Substitutions in a minibinder against an Acidobacteriota STAS domain protein

The starting design, an 86-residue helical minibinder, lay against a largely helical face of a STAS domain-containing protein from an Acidobacteriota bacterium. All structures and binding effects described here were predicted by computation, and none is an experimental finding.

Target sequence: MGQQPPVLVKNFPDCRNQGACRAFLREMEAFLFQSYRPQIIFDLSHVDHMNAAGIDLLLKCIVQIANRDGYLKLASPSAQAALVLELTQLTGVVEIFDAVEGAMESFGVYHLAESHRPEPLPQNP

Starting design: SDKELVSLMLEVKKRGKPTKKEFQRLRELASRTKNRKDKIKVVVLIYKLAKKAARGEGEDEDEDEDEDEDEDLLAILAYFYAYTNA

Computed backbone of the complex, before any changes:
Amino acid sequence: MGQQPPVLVKNFPDCRNQGACRAFLREMEAFLFQSYRPQIIFDLSHVDHMNAAGIDLLLKCIVQIANRDGYLKLASPSAQAALVLELTQLTGVVEIFDAVEGAMESFGVYHLAESHRPEPLPQNP
Amino acid sequence: SDKELVSLMLEVKKRGKPTKKEFQRLRELASRTKNRKDKIKVVVLIYKLAKKAARGEGEDEDEDEDEDEDEDLLAILAYFYAYTNA
């Protein structure tokens, strides 16, 4: 019980590409089927224009993640996407960060990056 | 507040779209909801109401012919914007 759950970072698609949008949903549904209390970050940096299909995808993911008792955080929204999220009150149900790094830190992910180096042995008084 | 939400949803469904005051009240109820899963449900319902109202009546047969997601979003956002800034 001392293990921290992993944090999954996914690039949220530009849903003007319907194939990318459907593929993303299928991938998320498959992941969530096997997940317990998932911790997920959607990186919005590649979404220049949030459309209605994008909001529909986001709402589906929010609901499905919540049904698994997980948490979704959003990172790097464009100004247009941020306005859409605020107007639709999605800012009240997910946390939004300027960058993925901040969202990862909010889940407590920063110790794992240092575990790959051997510690120097104490050799001096 | 559950009774108020249900009553408000029934009034809106009967008329086909919310009034300005009804939409604002639904948004207030969403912001006051403390249970995370319940809040998500209310926010989702408000979005779907705005989407339905922005499309107008009589689109249940022709949903497949509306392929311009940017125009749908603009209409939905105009609905939210008009009732936020009034």

Binder helix 3 laid Ile40, Val43 and Tyr47 along a mostly nonpolar target surface that included Ile55, Leu59, Ile62, Thr88 and Val93. On either side, its Lys37 and Lys51 formed salt bridges with target Asp69 and Asp56, respectively. Helix 4 ran from target His49 and Asn51 to Val84, Leu87 and Thr88, while helix 2 reached target Gln89 through Arg27. Each design below was made from and compared with the baseline, the best design up to that point. All substitutions were in the binder.

1. Arg27Ser/Glu69Arg/Asp72Met replaced residues that had, in turn, hydrogen-bonded to target Leu87 and Gln89, contacted Asn51 and Ala53, and grazed Ala52. The design ranked level with the baseline and was not kept. Ser27 still bonded to Gln89, whereas Arg69 made no lasting contact. New backbone-directed bonds to target Ala52 from binder Tyr47 and Glu67 may have offset the losses.

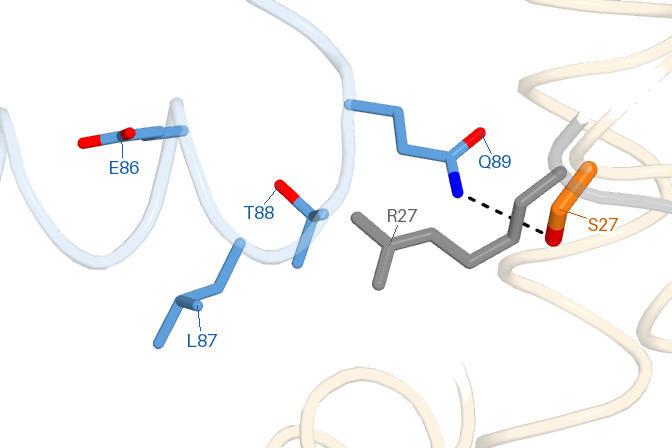
Arg27Ser near target Leu87 and Gln89, with the old side chain in gray, the new one in orange and target residues in blue. Each close-up shows one of several predicted models, with close polar atoms joined by dashes; some don't hold up in repeat predictions, and the text doesn't count them.

2. Tyr47Phe removed the hydroxyl from a helix 3 ring that rested on target Ile55, Leu59 and Thr88. Predicted binding was essentially unchanged, and the baseline stood. Phe47 kept all three contacts and added Ala52, suggesting that the ring did most of the work here.

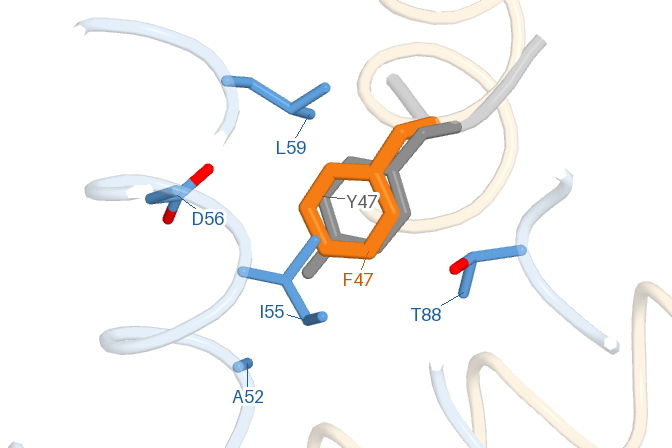
Tyr47Phe with target Ile55, Leu59 and Thr88.

3. Lys37Arg/Lys39Ala/Tyr47Lys altered the salt bridge to target Asp69, a contact with Gly92 and Val93, and the same ring. The set was predicted to diminish binding severely, and no reliable pose emerged. Placing a charge against nonpolar Ile55 and Leu59 was a plausible cause, although it was not tested alone.

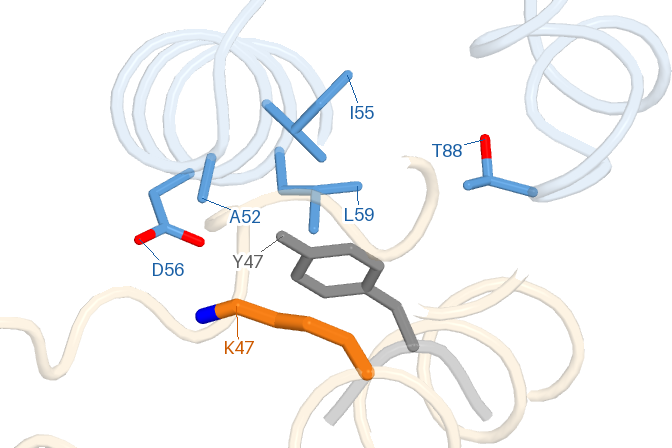
Tyr47Lys, overlaid on the earlier pose, with target Ile55 and Leu59.

4. Phe80Met exchanged a helix 4 ring that lay against target Leu87 and Thr88. This was expected to enhance affinity, and the design became the baseline. Met80 touched only Thr88, but binder Tyr81 now bonded to the Leu87 backbone and Tyr47 to Asp56, while Arg27 lost two hydrogen bonds. The flexible methionine may have let its neighbors settle more favorably.

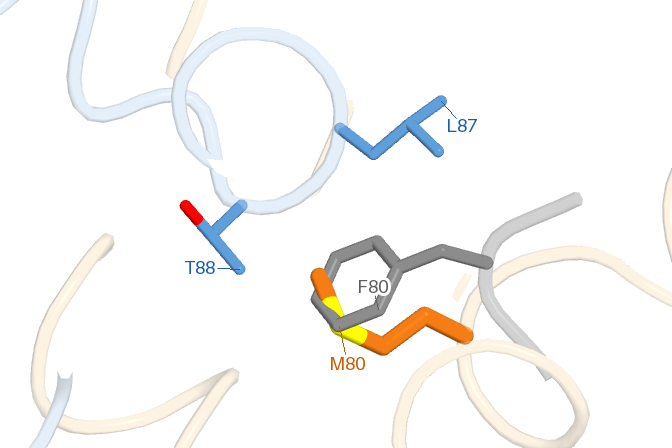
Phe80Met with target Leu87 and Thr88.

5. Arg27Leu replaced a residue that packed against target Gln89 and shared a backbone hydrogen bond with it. The design ranked lower. Leu27 only brushed Gln89, binder Tyr81 left Leu87, and Tyr47 stopped packing against Asp56, so in this setting the cost may have extended beyond the substituted site.

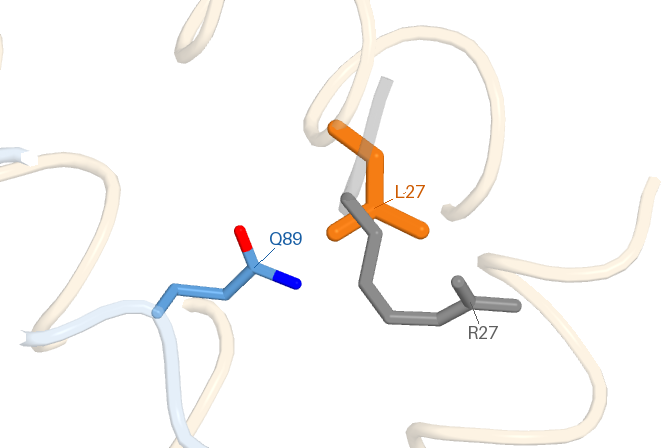
Arg27Leu beside target Gln89.

6. Arg27Leu/Lys52Arg paired the same substitution with one at a helix 3 position that had no persistent target contact. It came out behind in the prediction. Leu27 now packed against Gln89 and Arg52 remained unengaged, but the same Tyr81 and Tyr47 contacts disappeared, pointing to the shared substitution.

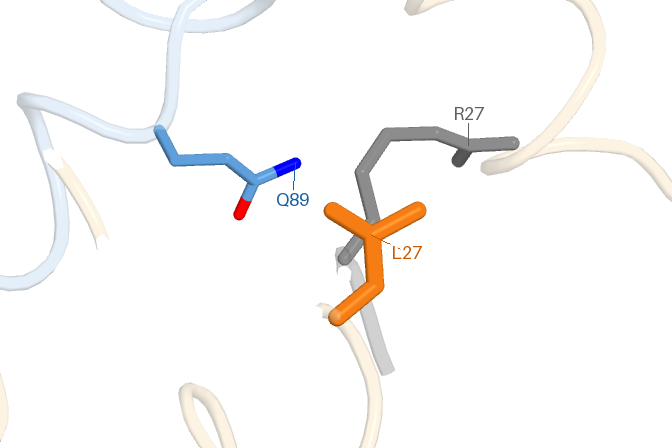
Arg27Leu in the double substitution, beside target Gln89.

7. Asp60Gly/Asp72Glu changed a loop residue with no steady contact and a helix 4 residue that grazed target Ala52. The pair was predicted to boost binding and was carried forward. Glu72 packed against Ala52, and hydrogen bonds returned from binder Asp70 to His49 and from Arg27 to Gln89. Glutamate's longer reach may have helped, but its effect could not be separated from that of Gly60.

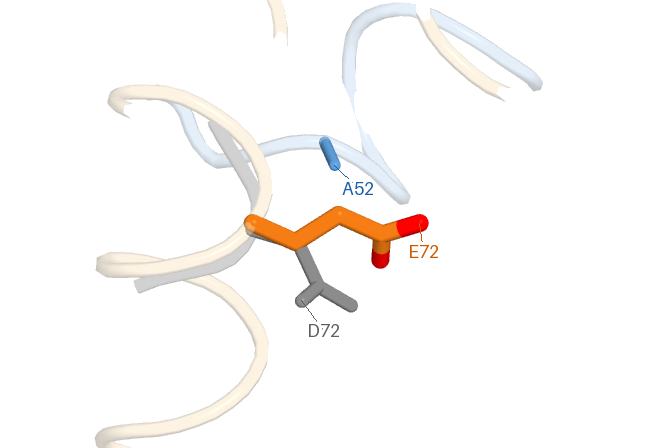
Asp72Glu beside target Ala52.

8. Tyr47Ile/Glu72Asp replaced the ring on target Ile55, Leu59 and Thr88 and shortened the side chain on Ala52. The design ranked far lower. Ile47 held Leu59 and Thr88 and reached Leu90 but lost Ile55, while Asp72 scarcely met Ala52. A branched aliphatic group probably could not span the patch as a ring did, though both substitutions may have contributed.

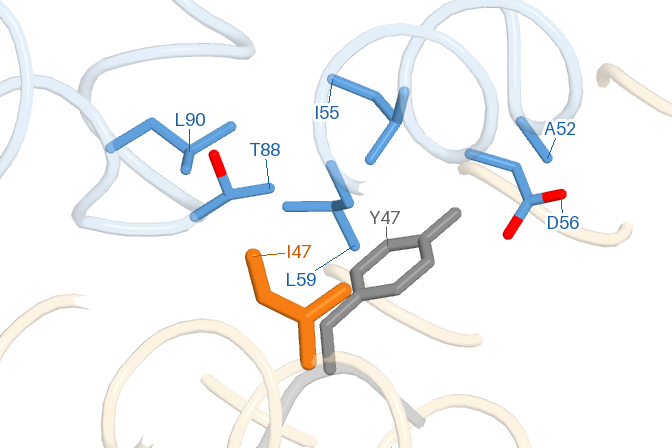
Tyr47Ile with target Ile55, Leu59, Thr88 and Leu90.

9. Lys21Glu/Asp38Tyr/Asn85His involved helices 2, 3 and 4, at positions without lasting target contacts. The combination was expected to reduce affinity. The new residues were equally unengaged, although binder Lys39 slipped from Val93 and Tyr81 stopped packing against Leu87. The contacts did not reveal why.

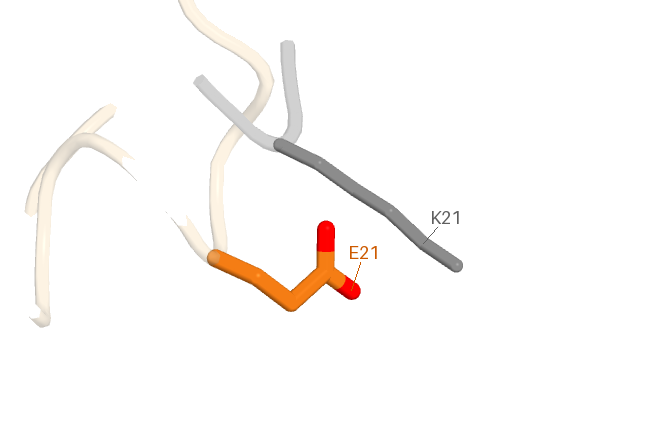
Lys21Glu, with no target residue close enough to be drawn.

10. Lys37Ile/Asp38Tyr/Val43Ala replaced the salt-bridge partner of target Asp69, a noncontacting aspartate, and a valine seated on Gln89 and Val93. In the prediction it fell behind. Ile37 packed against Ala66 but could not pair with Asp69, Tyr38 stayed free, and Ala43 only skimmed Leu90 and Val93. Both the lost charge pair and the thinner packing were plausible causes.

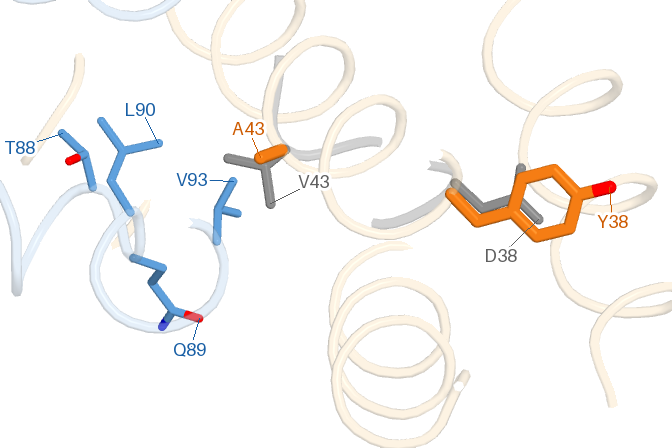
Val43Ala and Asp38Tyr, with target Gln89, Leu90 and Val93.

11. Met80Arg/Tyr81Lys altered helix 4 neighbors that contacted target Thr88 and Leu87, respectively. They were predicted to diminish binding greatly. Arg80 bonded to the Leu87 backbone and lay against Gln89, but Lys81 found no partner, and binder Glu72 left Ala52. Two positive charges probably made poor replacements for the nonpolar cover over this patch.

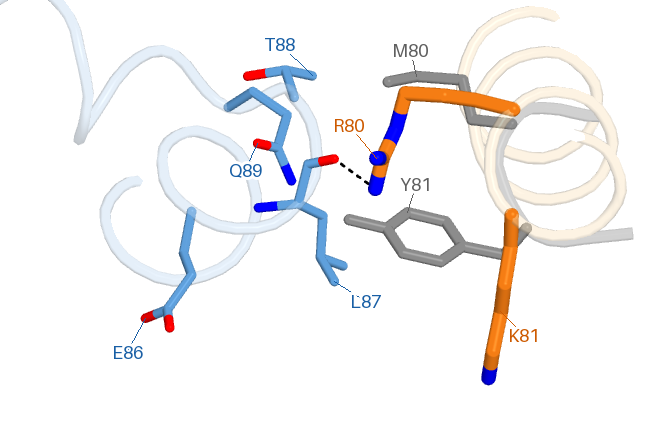
Met80Arg and Tyr81Lys with target Leu87, Thr88 and Gln89.

12. Arg27Leu/Ile46Leu/Thr84Ala changed a residue hydrogen-bonded to target Gln89, one that grazed it, and one with no steady contact. The design ranked higher and became the baseline. Leu27 packed against Gln89, Ala84 lightly touched it, and Leu46 made no stable contact. Since Arg27Leu had fared poorly before, its value apparently depended on its surroundings, perhaps including these two substitutions.

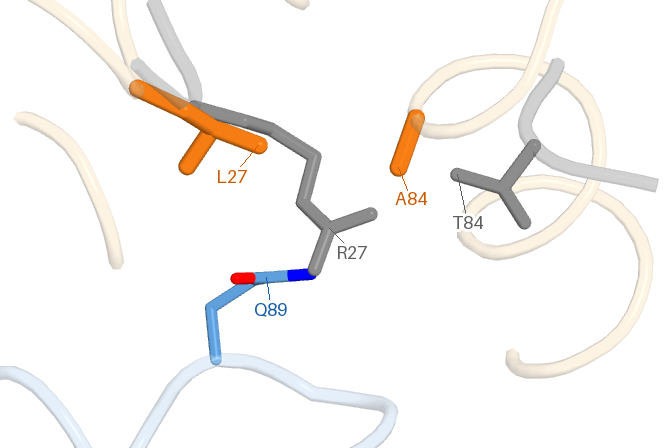
Arg27Leu and Thr84Ala beside target Gln89, with the old binder overlaid on the new pose.

13. Lys39Ala/Val44Ala trimmed two helix 3 side chains, the first just reaching target Gly92 and Val93, the second Leu59 and Val63. Expected affinity hardly moved, and the baseline was retained. Each alanine kept one faint contact, while binder Lys37 gained Ala66 and Ile40 gained Val63. Both original side chains therefore seemed peripheral.

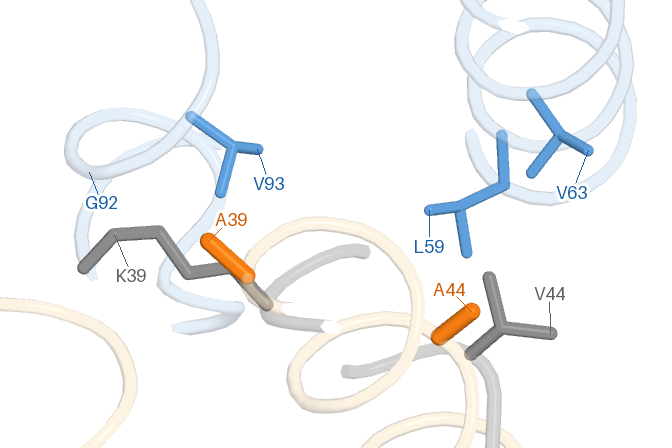
Lys39Ala and Val44Ala with target Leu59, Val63, Gly92 and Val93.

14. Leu27Met/Ile40Val/Ala84Val changed two residues near target Gln89 and the isoleucine lying on Ile62 and Val93. The design came out far behind in the prediction. All three positions kept their partners, but binder Val43 lost Leu90 and Tyr47 lost its bond to Asp56. A subtle shift of helix 3 was possible, though no single substitution could be blamed.

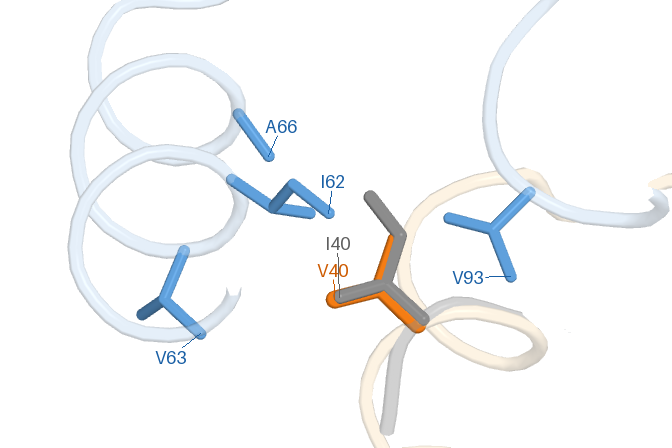
Ile40Val with target Ile62 and Val93.

15. Glu69Leu replaced a helix 4 residue that packed against target Asn51 and bonded to the Ala53 backbone. The ranking was about the same, and the substitution was not adopted. Leu69 kept the packing without the hydrogen bond, which thus appeared dispensable.

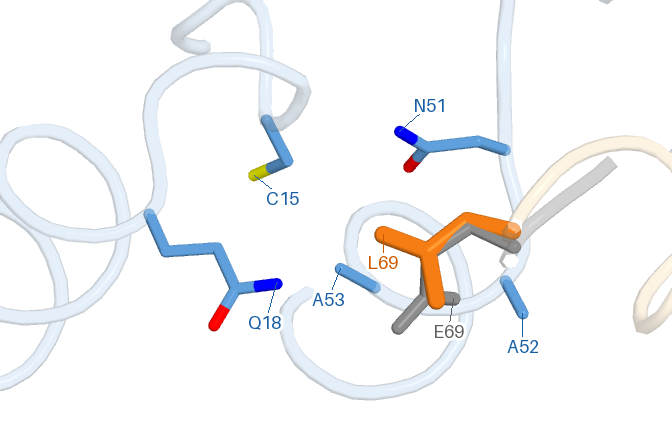
Glu69Leu with target Asn51, Ala52 and Ala53.

16. Glu69Ala/Glu72Pro removed that glutamate together with the one resting on target Ala52. The design drew level in the prediction and was set aside. Ala69 only brushed Asn51, and Pro72 made no steady contact. This edge of the interface seemed tolerant, which cast doubt on Glu72 as the source of the gain in design 7.

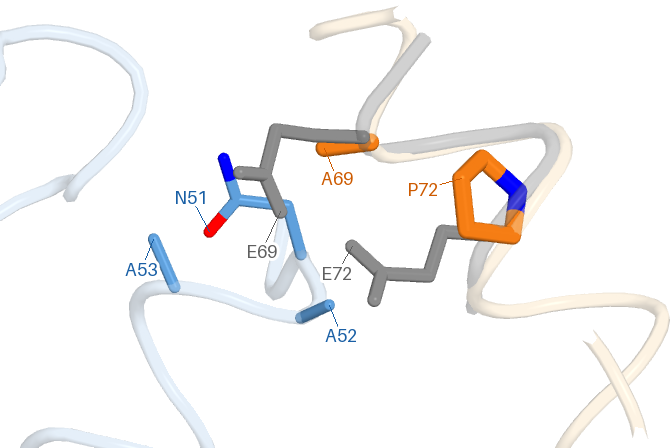
Glu69Ala and Glu72Pro with target Asn51, Ala52 and Ala53.

17. Val44Leu/Met80Val enlarged a residue that grazed target Leu59 and Val63 and shortened the one on Thr88. A sharp reduction in affinity was expected, and the binder could not be placed with confidence. Leu44 might have crowded the interface, or the short, branched Val80 might have fitted poorly; the two were not tested separately.

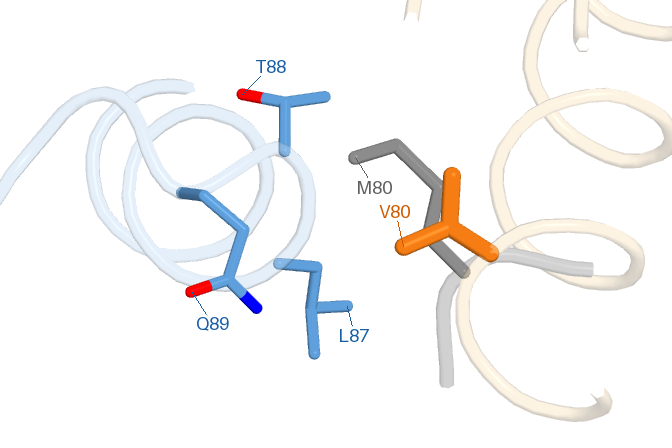
Met80Val with target Leu87, Thr88 and Gln89.

18. Leu27Arg restored the original residue where leucine packed against target Gln89. The reversion ranked lower. Arg27 also packed against Gln89 but formed no hydrogen bond, perhaps leaving its charge uncompensated. This isolated a predicted preference for leucine in this baseline, opposite to that in design 5.

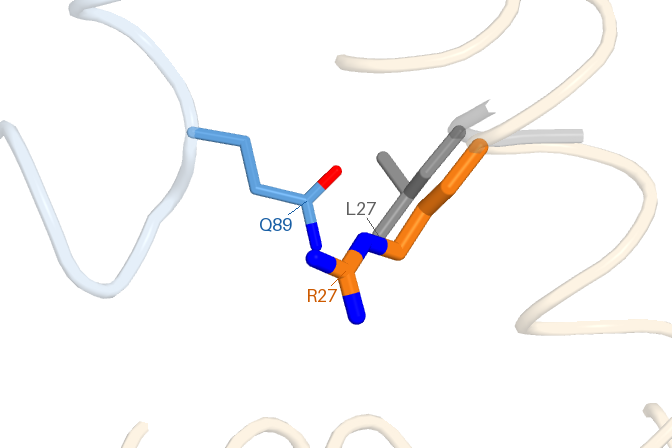
Leu27Arg beside target Gln89.

19. Tyr47Gly deleted the side chain that covered target Ile55, Leu59 and Thr88 and bonded to Asp56. Binding was predicted to diminish drastically, with no dependable pose. This single substitution marked the ring as a likely anchor, although glycine may also have destabilized helix 3.

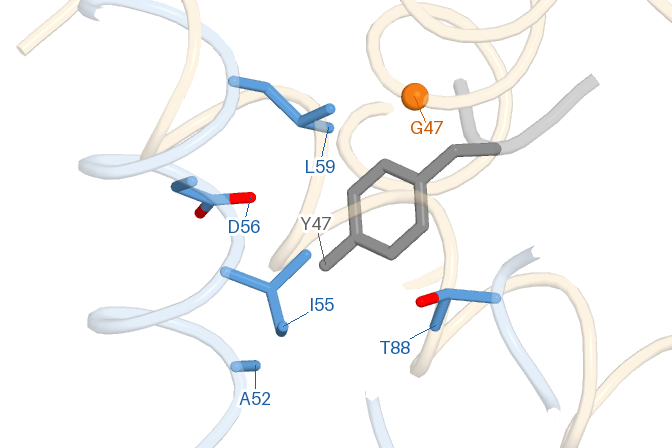
Tyr47Gly, overlaid on the earlier pose, with target Ile55, Asp56, Leu59 and Thr88.

Design 12 was the best overall. It carried Arg27Leu/Ile46Leu/Asp60Gly/Asp72Glu/Phe80Met/Thr84Ala, ranked far higher than the starting design and had a confidently predicted interface.

Final design: SDKELVSLMLEVKKRGKPTKKEFQRLLELASRTKNRKDKIKVVVLLYKLAKKAARGEGEGEDEDEDEDEDEELLAILAYMYAYANA

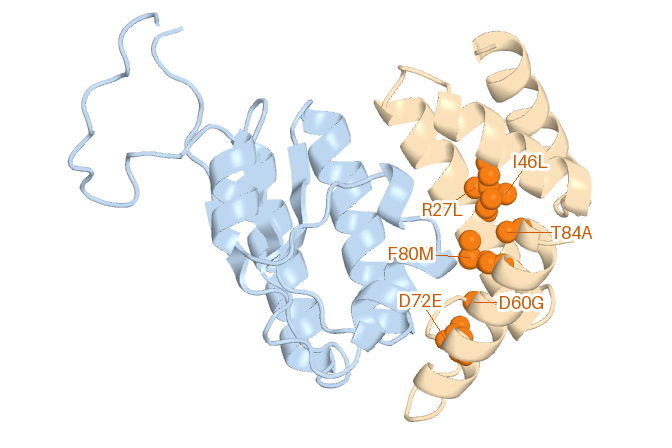
The final complex, with the target in pale blue, the binder in pale orange and side chains that differ from the start as orange spheres.

For this target, the predictions favored an aromatic ring, tyrosine or phenylalanine, at binder position 47, covering target Ile55, Leu59 and Thr88. Ile40 and Val43 extended this nonpolar strip over target Ile62, Leu90 and Val93, and Leu73 and Leu77, never varied, covered Val84 and Leu87. Flexible methionine was preferred to phenylalanine at position 80, against target Thr88. Lys37 and Lys51 supplied positive partners for target Asp69 and Asp56, although neither was tested alone. Leucine at position 27 was favored beside target Gln89 only in the later setting, while positions 39, 69 and 72 tolerated varied side chains.

The predictions argued most clearly against removing the ring at position 47. With less certainty, because these substitutions came in groups, they also disfavored shrinking residues 40 or 43, losing the charge at 37, placing positive charges at 80 and 81, and combining a larger residue 44 with a shorter residue 80.